Scientist: The target is a DUF469 domain-containing protein from Gammaproteobacteria: MSKPKSRRLQKKLYLGEFTEYGFMLSCSLGLESDQDFSKLLDQFISLIESRDLVMAGGGDKTQFEAFIWSAHRYGSATQEDIAVITAWFKALPSVDQLKVSELVDANYGVSF

The starting antibody Fv, numbered sequentially along each chain, is: VH: EVQLVQSGAEVKKPGSSVKVSCKASGGIFRNLDISWVRQAPGQGLEWMGGISIAYGTTNYAQKFQGRVTITADESTSTAYMELSSLRSEDTAVYYCARVNFILFLVQSWGQGTLVTVSS VL: NFMLTQPHSVSESPGKTVTISCTRSSGDIRMQYVYWYQQRPGSAPTTVIYRGGLRASGVPDRFSGSIDSSSNSASLTISGLKTEDEADYYCQSADFLKKHLVFGGGTKLTVL

Predicted complex (target, then binder):
Amino acid sequence: MSKPKSRRLQKKLYLGEFTEYGFMLSCSLGLESDQDFSKLLDQFISLIESRDLVMAGGGDKTQFEAFIWSAHRYGSATQEDIAVITAWFKALPSVDQLKVSELVDANYGVSF
Amino acid sequence: EVQLVQSGAEVKKPGSSVKVSCKASGGIFRNLDISWVRQAPGQGLEWMGGISIAYGTTNYAQKFQGRVTITADESTSTAYMELSSLRSEDTAVYYCARVNFILFLVQSWGQGTLVTVSS
Amino acid sequence: NFMLTQPHSVSESPGKTVTISCTRSSGDIRMQYVYWYQQRPGSAPTTVIYRGGLRASGVPDRFSGSIDSSSNSASLTISGLKTEDEADYYCQSADFLKKHLVFGGGTKLTVL
Repeated sequence: MSKPKSRRLQKKLYLGEFTEYGFMLSCSLGLESDQDFSKLLDQFISLIESRDLVMAGGGDKTQFEAFIWSAHRYGSATQEDIAVITAWFKALPSVDQLKVSELVDANYGVSF
Repeated sequence: EVQLVQSGAEVKKPGSSVKVSCKASGGIFRNLDISWVRQAPGQGLEWMGGISIAYGTTNYAQKFQGRVTITADESTSTAYMELSSLRSEDTAVYYCARVNFILFLVQSWGQGTLVTVSS
Repeated sequence: NFMLTQPHSVSESPGKTVTISCTRSSGDIRMQYVYWYQQRPGSAPTTVIYRGGLRASGVPDRFSGSIDSSSNSASLTISGLKTEDEADYYCQSADFLKKHLVFGGGTKLTVL
């Protein structure tokens, strides 16, 4: 096991107690127009802002994929955030094949 | 902070290849995602491609597909970019950059490597 | 991929305020943060704005970033211009689904 990094270095590198957790979600959408997608996006942004969350994502009327994490430096998304957002998507009639990940490290835990 | 140190300037003839190195320190190399960005004289920044080191997966901009190869060596904590079939238009400063492929933020820049292609 | 369009150049006097625009050609600008980089002659770029408006460490508070969803654009605003602010400025976003970084064409800021 390598020598532990100092707390100051851990904070600079977002490691240890400074790890920022988020989660990925993806789904297929059966929306008819780009305007319908824009309305879905407005509603989703309002939801995640109400929970102090942010996203990085992509999508259109046929698909949506996003990584969601805390708006606060050194903050994390929670299991409750996953549950609320999963339920929100499941309530939409246009959503299919919803996949939601476990919490992962936003800085190191997902890559491609 | 992750620091990126690149190999020195190179002068190349048209039709040859160049391989630029990028040594990383100050982080866990396997966890890094490295991109390569070039800048021709007087021009803007142009993303060439990148590698996700943990998975060994690469992604290239369409313009460079077939001419660029990006690799990484965990034993030396070094990433590489090789550009083949060089032309005078490939004269540029080549930057390696540590990115986060979730946020798509460039978190660190190398110092740049000037590659000059002259006949 | 989409394009990010910036003005080729802007100029303004010391002490004044300048705004550099960055317009996204397709896809909703709110789905992916727009980042800003400063590049002085002969130097590598450095990050100025990350996370949609947060300044990077060491960046003066007179630098700010913003998003305008109605024009699908981002802006970098520099108030209290100083001669040291003379540089090239690049916006950057990404195609999340393709995992490609996309840079704007760059803006040369002249402080006269």

Colleague: All structures and binding outcomes here are computed rather than measured.

Scientist: Is binding to the target preserved in the light M31Y mutant?

Colleague: No, predicted binding is greatly reduced. Light Met31, in CDR-L1, lies against target Phe37, Leu41, Gly57, Gly58 and Phe64, with a backbone hydrogen bond to Gly57. Tyrosine keeps most of this and adds a hydrogen bond to the target Gly59 backbone, but loses Phe64. A flexible, nonpolar chain probably fits this hydrophobic patch better than a rigid ring.

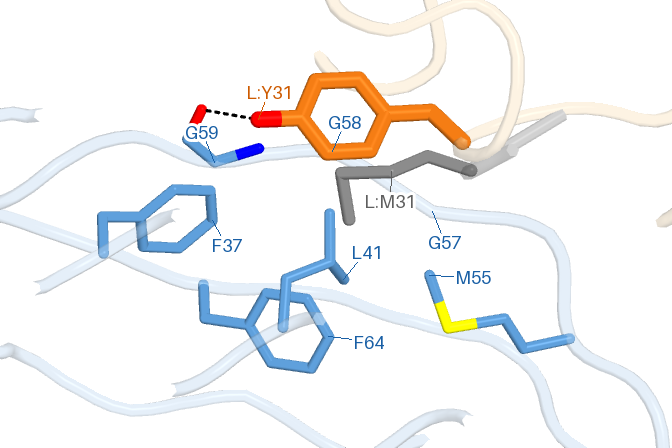
Light M31Y, with the old side chain gray, the new one orange, and target residues including Phe37, Leu41 and Phe64 blue. In every panel, a dashed line is a polar contact in that particular model; the description keeps to bonds found in a majority of the models.

Scientist: Does the heavy R98I mutant bind more tightly than the current lead?

Colleague: No, predicted binding is essentially unchanged, so the starting design remains the current lead. Heavy Arg98, in CDR-H3, only grazes target Tyr108, and isoleucine makes no lasting contact. A salt bridge appears between light Lys99 and target Glu65, without evident benefit.

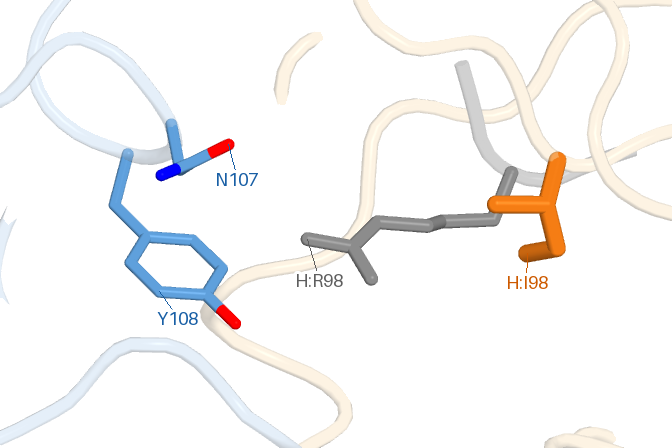
Heavy R98I beside target Asn107 and Tyr108.

Scientist: Is heavy R98Q bad news for binding?

Colleague: It is predicted to be neither good nor bad. Glutamine also gives up the faint contact with target Tyr108. Since polar and nonpolar replacements are both tolerated, the arginine's charge seems to contribute little in this design.

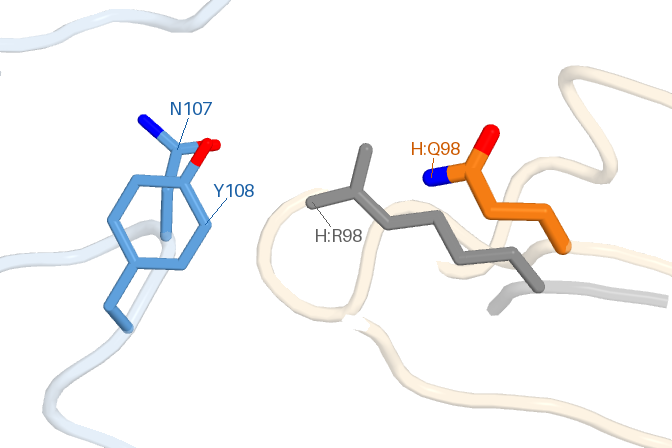
Heavy R98Q beside target Asn107 and Tyr108.

Scientist: What would you expect from light R30S?

Colleague: Expect much weaker binding. Light Arg30, in CDR-L1, forms a salt bridge with target Asp42 and rests against Ile45 on the same helix. Serine may be too short to reach either, but the mutant has no reliably modelled binding pose, so its contacts cannot confirm that.

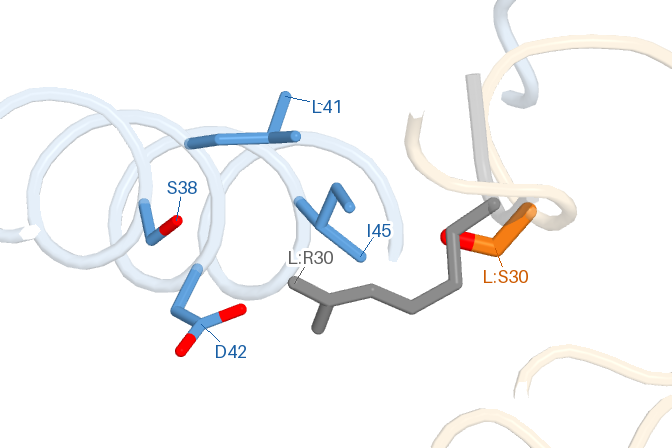
Light R30S with target Leu41, Asp42 and Ile45.

Scientist: Does heavy D33Y compromise binding relative to the current lead?

Colleague: No, it is predicted to match it. Heavy Asp33, in CDR-H1, just brushes target Val110, and tyrosine finds no stable partner. Elsewhere, heavy Tyr55 gains target Phe112, light Tyr50 bonds to target Tyr14 and light Lys99 pairs with target Glu65, while heavy Ile102 loses target Ala106. These shifts bring no net advantage, and the substitution is left behind.

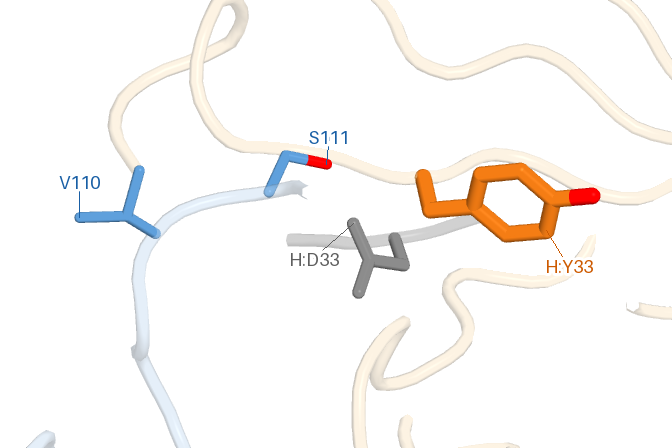
Heavy D33Y near target Val110 and Ser111.

Scientist: Would light R30K be preferred over the current lead for engaging the target?

Colleague: No, the current lead is predicted to bind better. Lysine keeps the salt bridge to target Asp42 and the contact with Ile45, and also touches Leu41. The contacts don't explain the loss, but preserving the charge is apparently not enough.

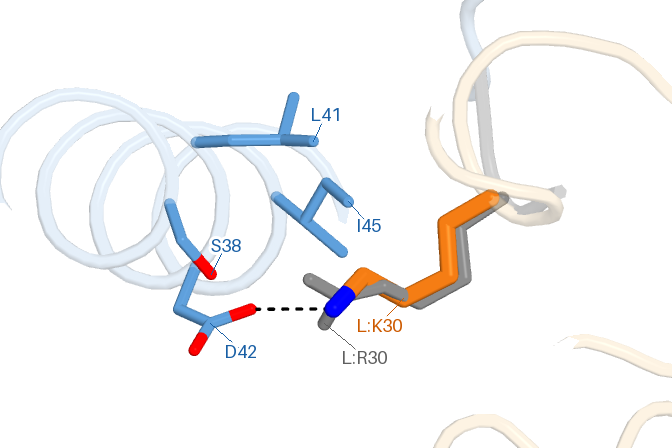
Light R30K with target Leu41, Asp42 and Ile45.

Scientist: Is binding preserved in the heavy I102Y mutant?

Colleague: Preserved and improved, by prediction, so this becomes the current lead. Heavy Ile102, in CDR-H3, touches target Phe67, Ala106 and Val110. Tyrosine keeps Phe67 and trades the others for target Met24, Val104 and Gly109. The larger ring may better fill the space between the target's strands and its C-terminal loop.

The surroundings adjust too. Heavy Arg98 bonds to the target Asn107 backbone, heavy Glu1 meets target Leu13, and heavy Asn31 meets target Val110. Heavy Tyr55 and Phe101 lose their packing against target Ser111 and Phe112, respectively.

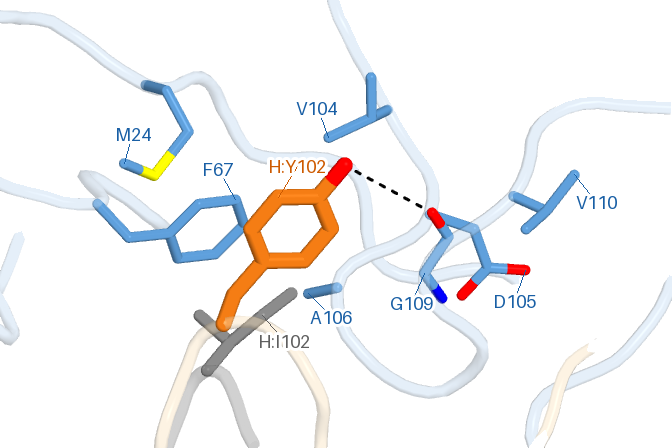
Heavy I102Y among target Met24, Phe67, Val104, Ala106, Gly109 and Val110.

Scientist: Does the light R30F mutant bind more tightly than the current lead?

Colleague: No, predicted binding is far weaker. Phenylalanine cannot reproduce arginine's salt bridge to target Asp42, and its ring may fit poorly beside target Ile45. That is tentative, because the modelled complex is too uncertain to interpret.

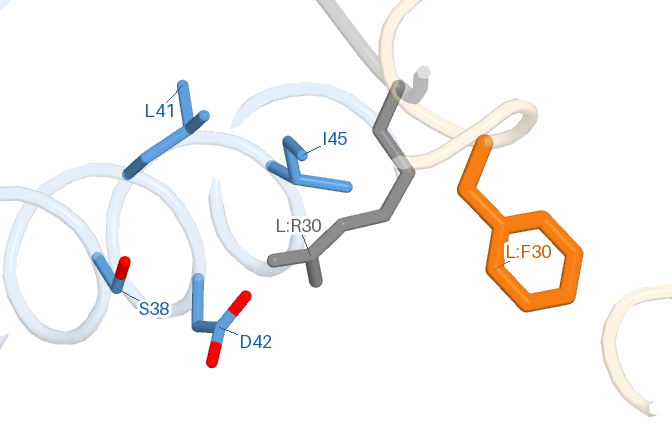
Light R30F with target Leu41, Asp42 and Ile45.

Scientist: Is heavy L103T bad news for binding?

Colleague: No, the prediction is good news, and it joins heavy I102Y in the current lead. At this CDR-H3 position, both leucine and threonine sit against target Phe67 and Trp69. Heavy Asn100 loses a hydrogen bond to the target Asn107 backbone, and light Met31 loses its packing against target Gly57. A smaller side chain might sit more comfortably beside those rings, but the contacts don't account for the gain.

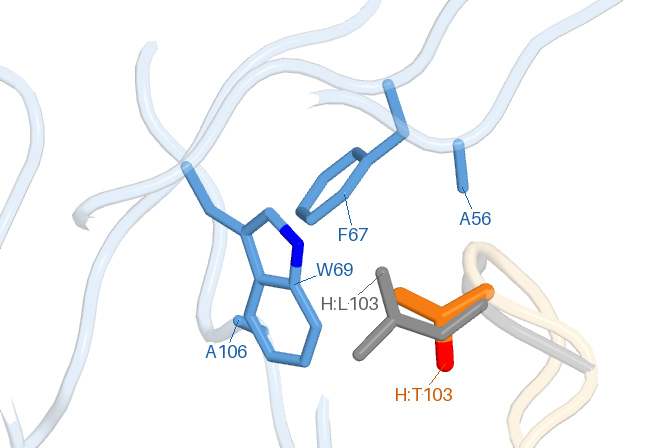
Heavy L103T beside target Phe67 and Trp69.

Scientist: What would you expect if light Y50W were applied?

Colleague: Expect roughly unchanged binding, so the current lead stays. Light Tyr50, a framework residue, hydrogen-bonds to target Tyr14, whereas tryptophan leans against target Tyr14 and Trp69. Heavy Ala54 gains target Phe112 as heavy Asn31 loses target Val110. The added packing plausibly offsets the lost bond.

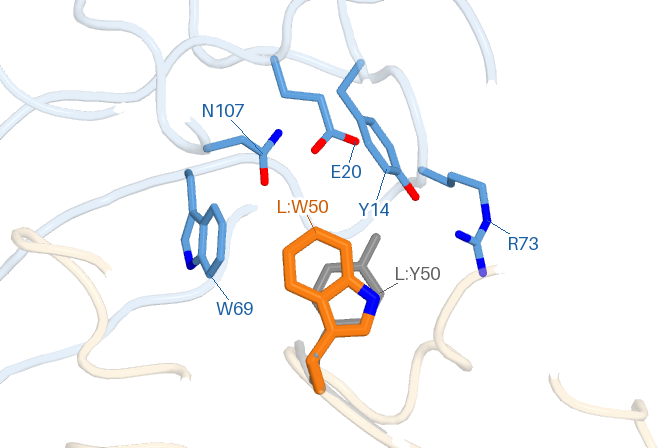
Light Y50W with target Tyr14, Trp69 and Arg73.

Scientist: Does light R55K compromise binding?

Colleague: No, its computed binding matches the current lead, which keeps arginine. This CDR-L2 residue bonds to target Arg73 through its own backbone, and lysine does the same. That is probably why exchanging these side chains matters so little.

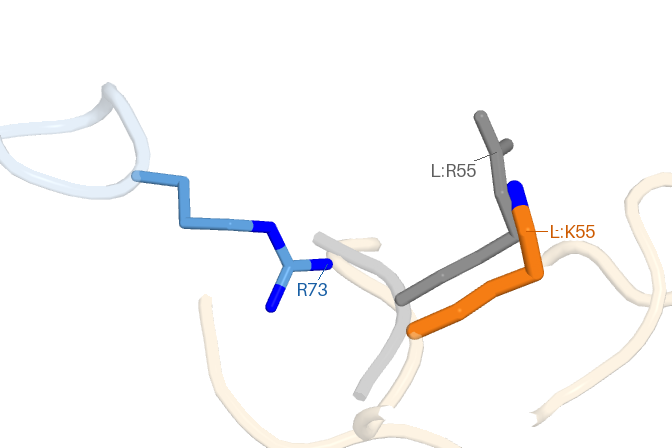
Light R55K beside target Arg73.

Scientist: Would light R30L be preferred over the current lead?

Colleague: No, neither is predicted to bind better, and arginine stays. Leucine loses the salt bridge to target Asp42 but still touches Ile45. Meanwhile, heavy Asp33 bonds to target Ser111, and heavy Tyr102 bonds to the target Asp105 backbone and touches target Ala106.

So the salt bridge appears dispensable in this background, though those distant gains may compensate. Taken with serine, lysine and phenylalanine, which go into earlier leads, this suggests that fit against the helix matters more than charge alone.

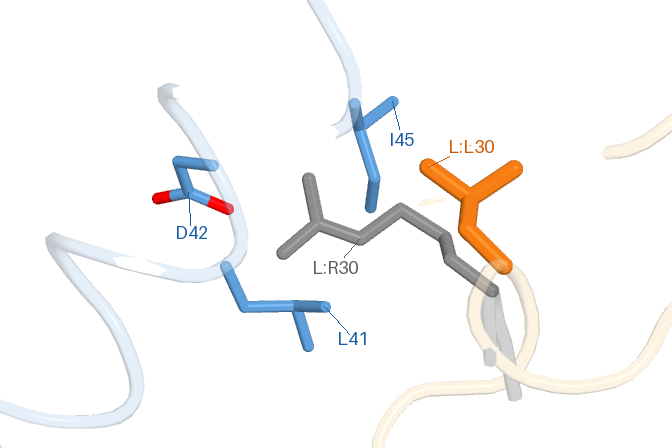
Light R30L with target Leu41, Asp42 and Ile45.

Scientist: Is binding preserved in the light Y33P mutant?

Colleague: Yes, and it is predicted to improve, so the substitution enters the current lead. Light Tyr33, in CDR-L1, touches target Val54, while proline lies farther along that strand, against Met55 and Ala56. Heavy Tyr55 gains target Val110, and light Gln32 loses a hydrogen bond to the target Gly57 backbone. A compact, nonpolar residue may suit this hydrophobic stretch better than a long aromatic one.

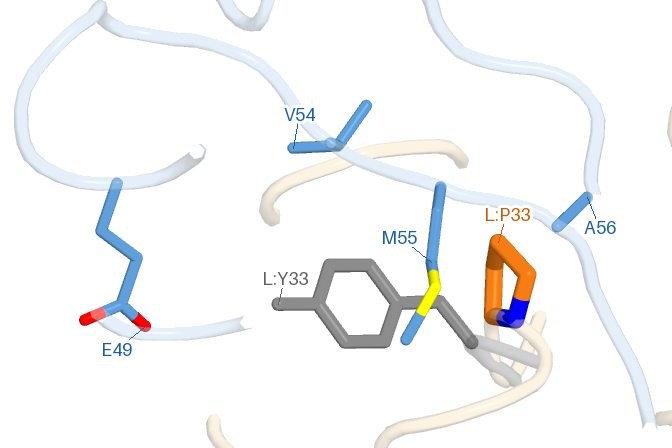
Light Y33P alongside target Val54, Met55 and Ala56.

Scientist: Does the heavy Y55E mutant bind more tightly than the current lead?

Colleague: No, modelled binding is essentially unchanged, and tyrosine stays. Heavy Tyr55, in CDR-H2, contacts target Val110 and Phe112 and bonds to the Ser111 backbone. Glutamate makes only a hydrogen bond to target Ser111, which suggests that the ring's packing against the target's tail is optional.

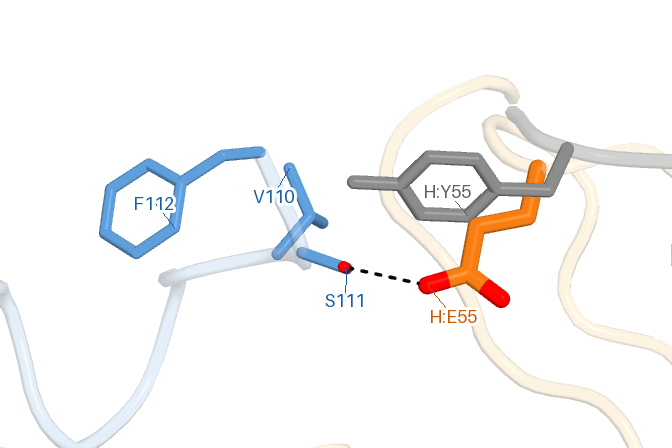
Heavy Y55E near target Val110, Ser111 and Phe112.

Scientist: Is light L97M bad news for binding?

Colleague: Neither good nor bad in the predictions, so it isn't carried forward. Light Leu97, in CDR-L3, touches target Gly58 and Gln63. Methionine keeps both and also reaches target Glu65. These similarly sized nonpolar chains seem to cover the surface equally well.

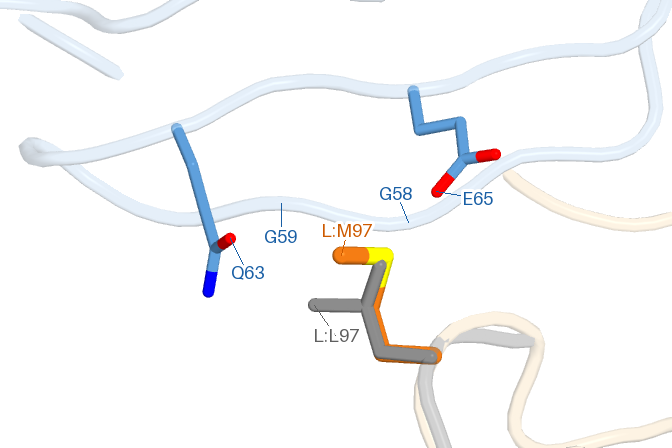
Light L97M with target Gly58, Gln63 and Glu65.

Scientist: What would you expect from heavy F101R?

Colleague: Expect about the same binding, with no change of lead. Heavy Phe101, in CDR-H3, only skims target Gly109 and Ser111 in the current lead. Arginine holds no consistent contact, and heavy Tyr55 loses target Val110. The position is probably too peripheral for even a new charge to matter much.

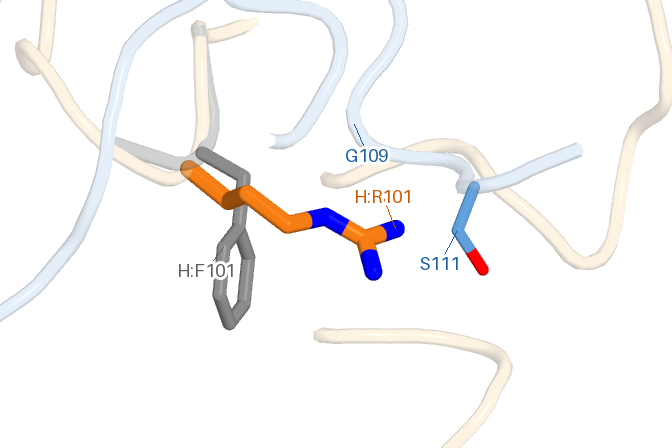
Heavy F101R near target Gly109 and Ser111.

Scientist: Does light P33I compromise binding relative to the current lead?

Colleague: No, it is predicted to match it, and proline stays. Isoleucine keeps target Met55 and exchanges Ala56 for Val54 and Trp69. Light Gln32 regains its bond to the target Gly57 backbone, heavy Tyr55 bonds to the target Val110 backbone, and light Tyr50 loses its bond to target Arg73. Proline's rigidity therefore seems unnecessary. Both residues are nonpolar, smaller than tyrosine and in contact with target Met55, which may be what counts.

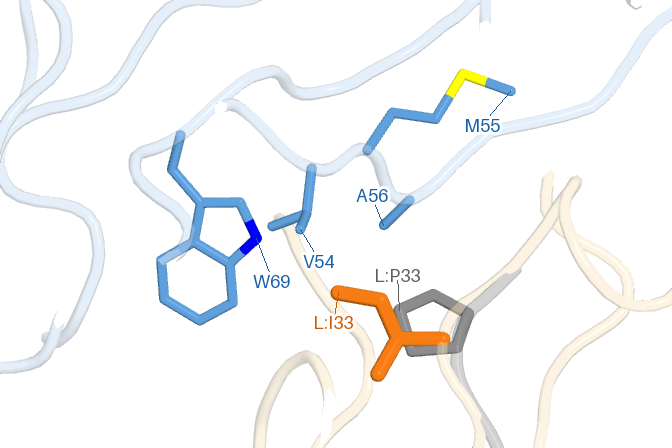
Light P33I alongside target Val54, Met55, Ala56 and Trp69.

Scientist: Which design is best overall?

Colleague: The one carrying heavy I102Y, heavy L103T and light Y33P, which is predicted to bind far better than the start: VH: EVQLVQSGAEVKKPGSSVKVSCKASGGIFRNLDISWVRQAPGQGLEWMGGISIAYGTTNYAQKFQGRVTITADESTSTAYMELSSLRSEDTAVYYCARVNFYTFLVQSWGQGTLVTVSS VL: NFMLTQPHSVSESPGKTVTISCTRSSGDIRMQPVYWYQQRPGSAPTTVIYRGGLRASGVPDRFSGSIDSSSNSASLTISGLKTEDEADYYCQSADFLKKHLVFGGGTKLTVL

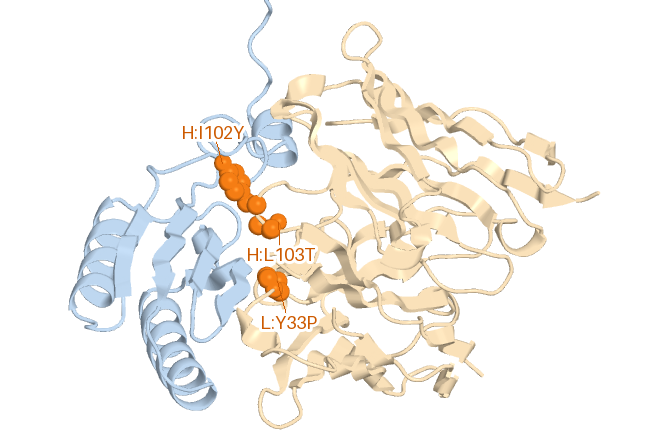
The final complex, with the target pale blue, the binder pale orange, and heavy Tyr102, heavy Thr103 and light Pro33 as orange spheres.

Scientist: What does this target want from a binder?

Colleague: The predictions favor well-fitted, largely nonpolar contact with its strands. On the heavy chain, that means tyrosine at 102, against target Met24 and Phe67, and the small threonine at 103, beside target Phe67 and Trp69. On the light chain, they favor flexible methionine at 31, reaching target Phe37, Leu41 and Phe64, and proline or isoleucine at 33, against target Met55. Light position 30 takes arginine or, at least in a later lead, leucine against target Ile45.

Light Phe96 also covers the strands, and light Arg51 pairs with target Glu20, though no mutant probes either. Heavy positions 33, 55, 98 and 101 and light positions 50, 55 and 97 tolerate the substitutions tried, without predicted gain. The predictions argue against tyrosine at light 31 and against serine, phenylalanine or even the like-charged lysine at light 30.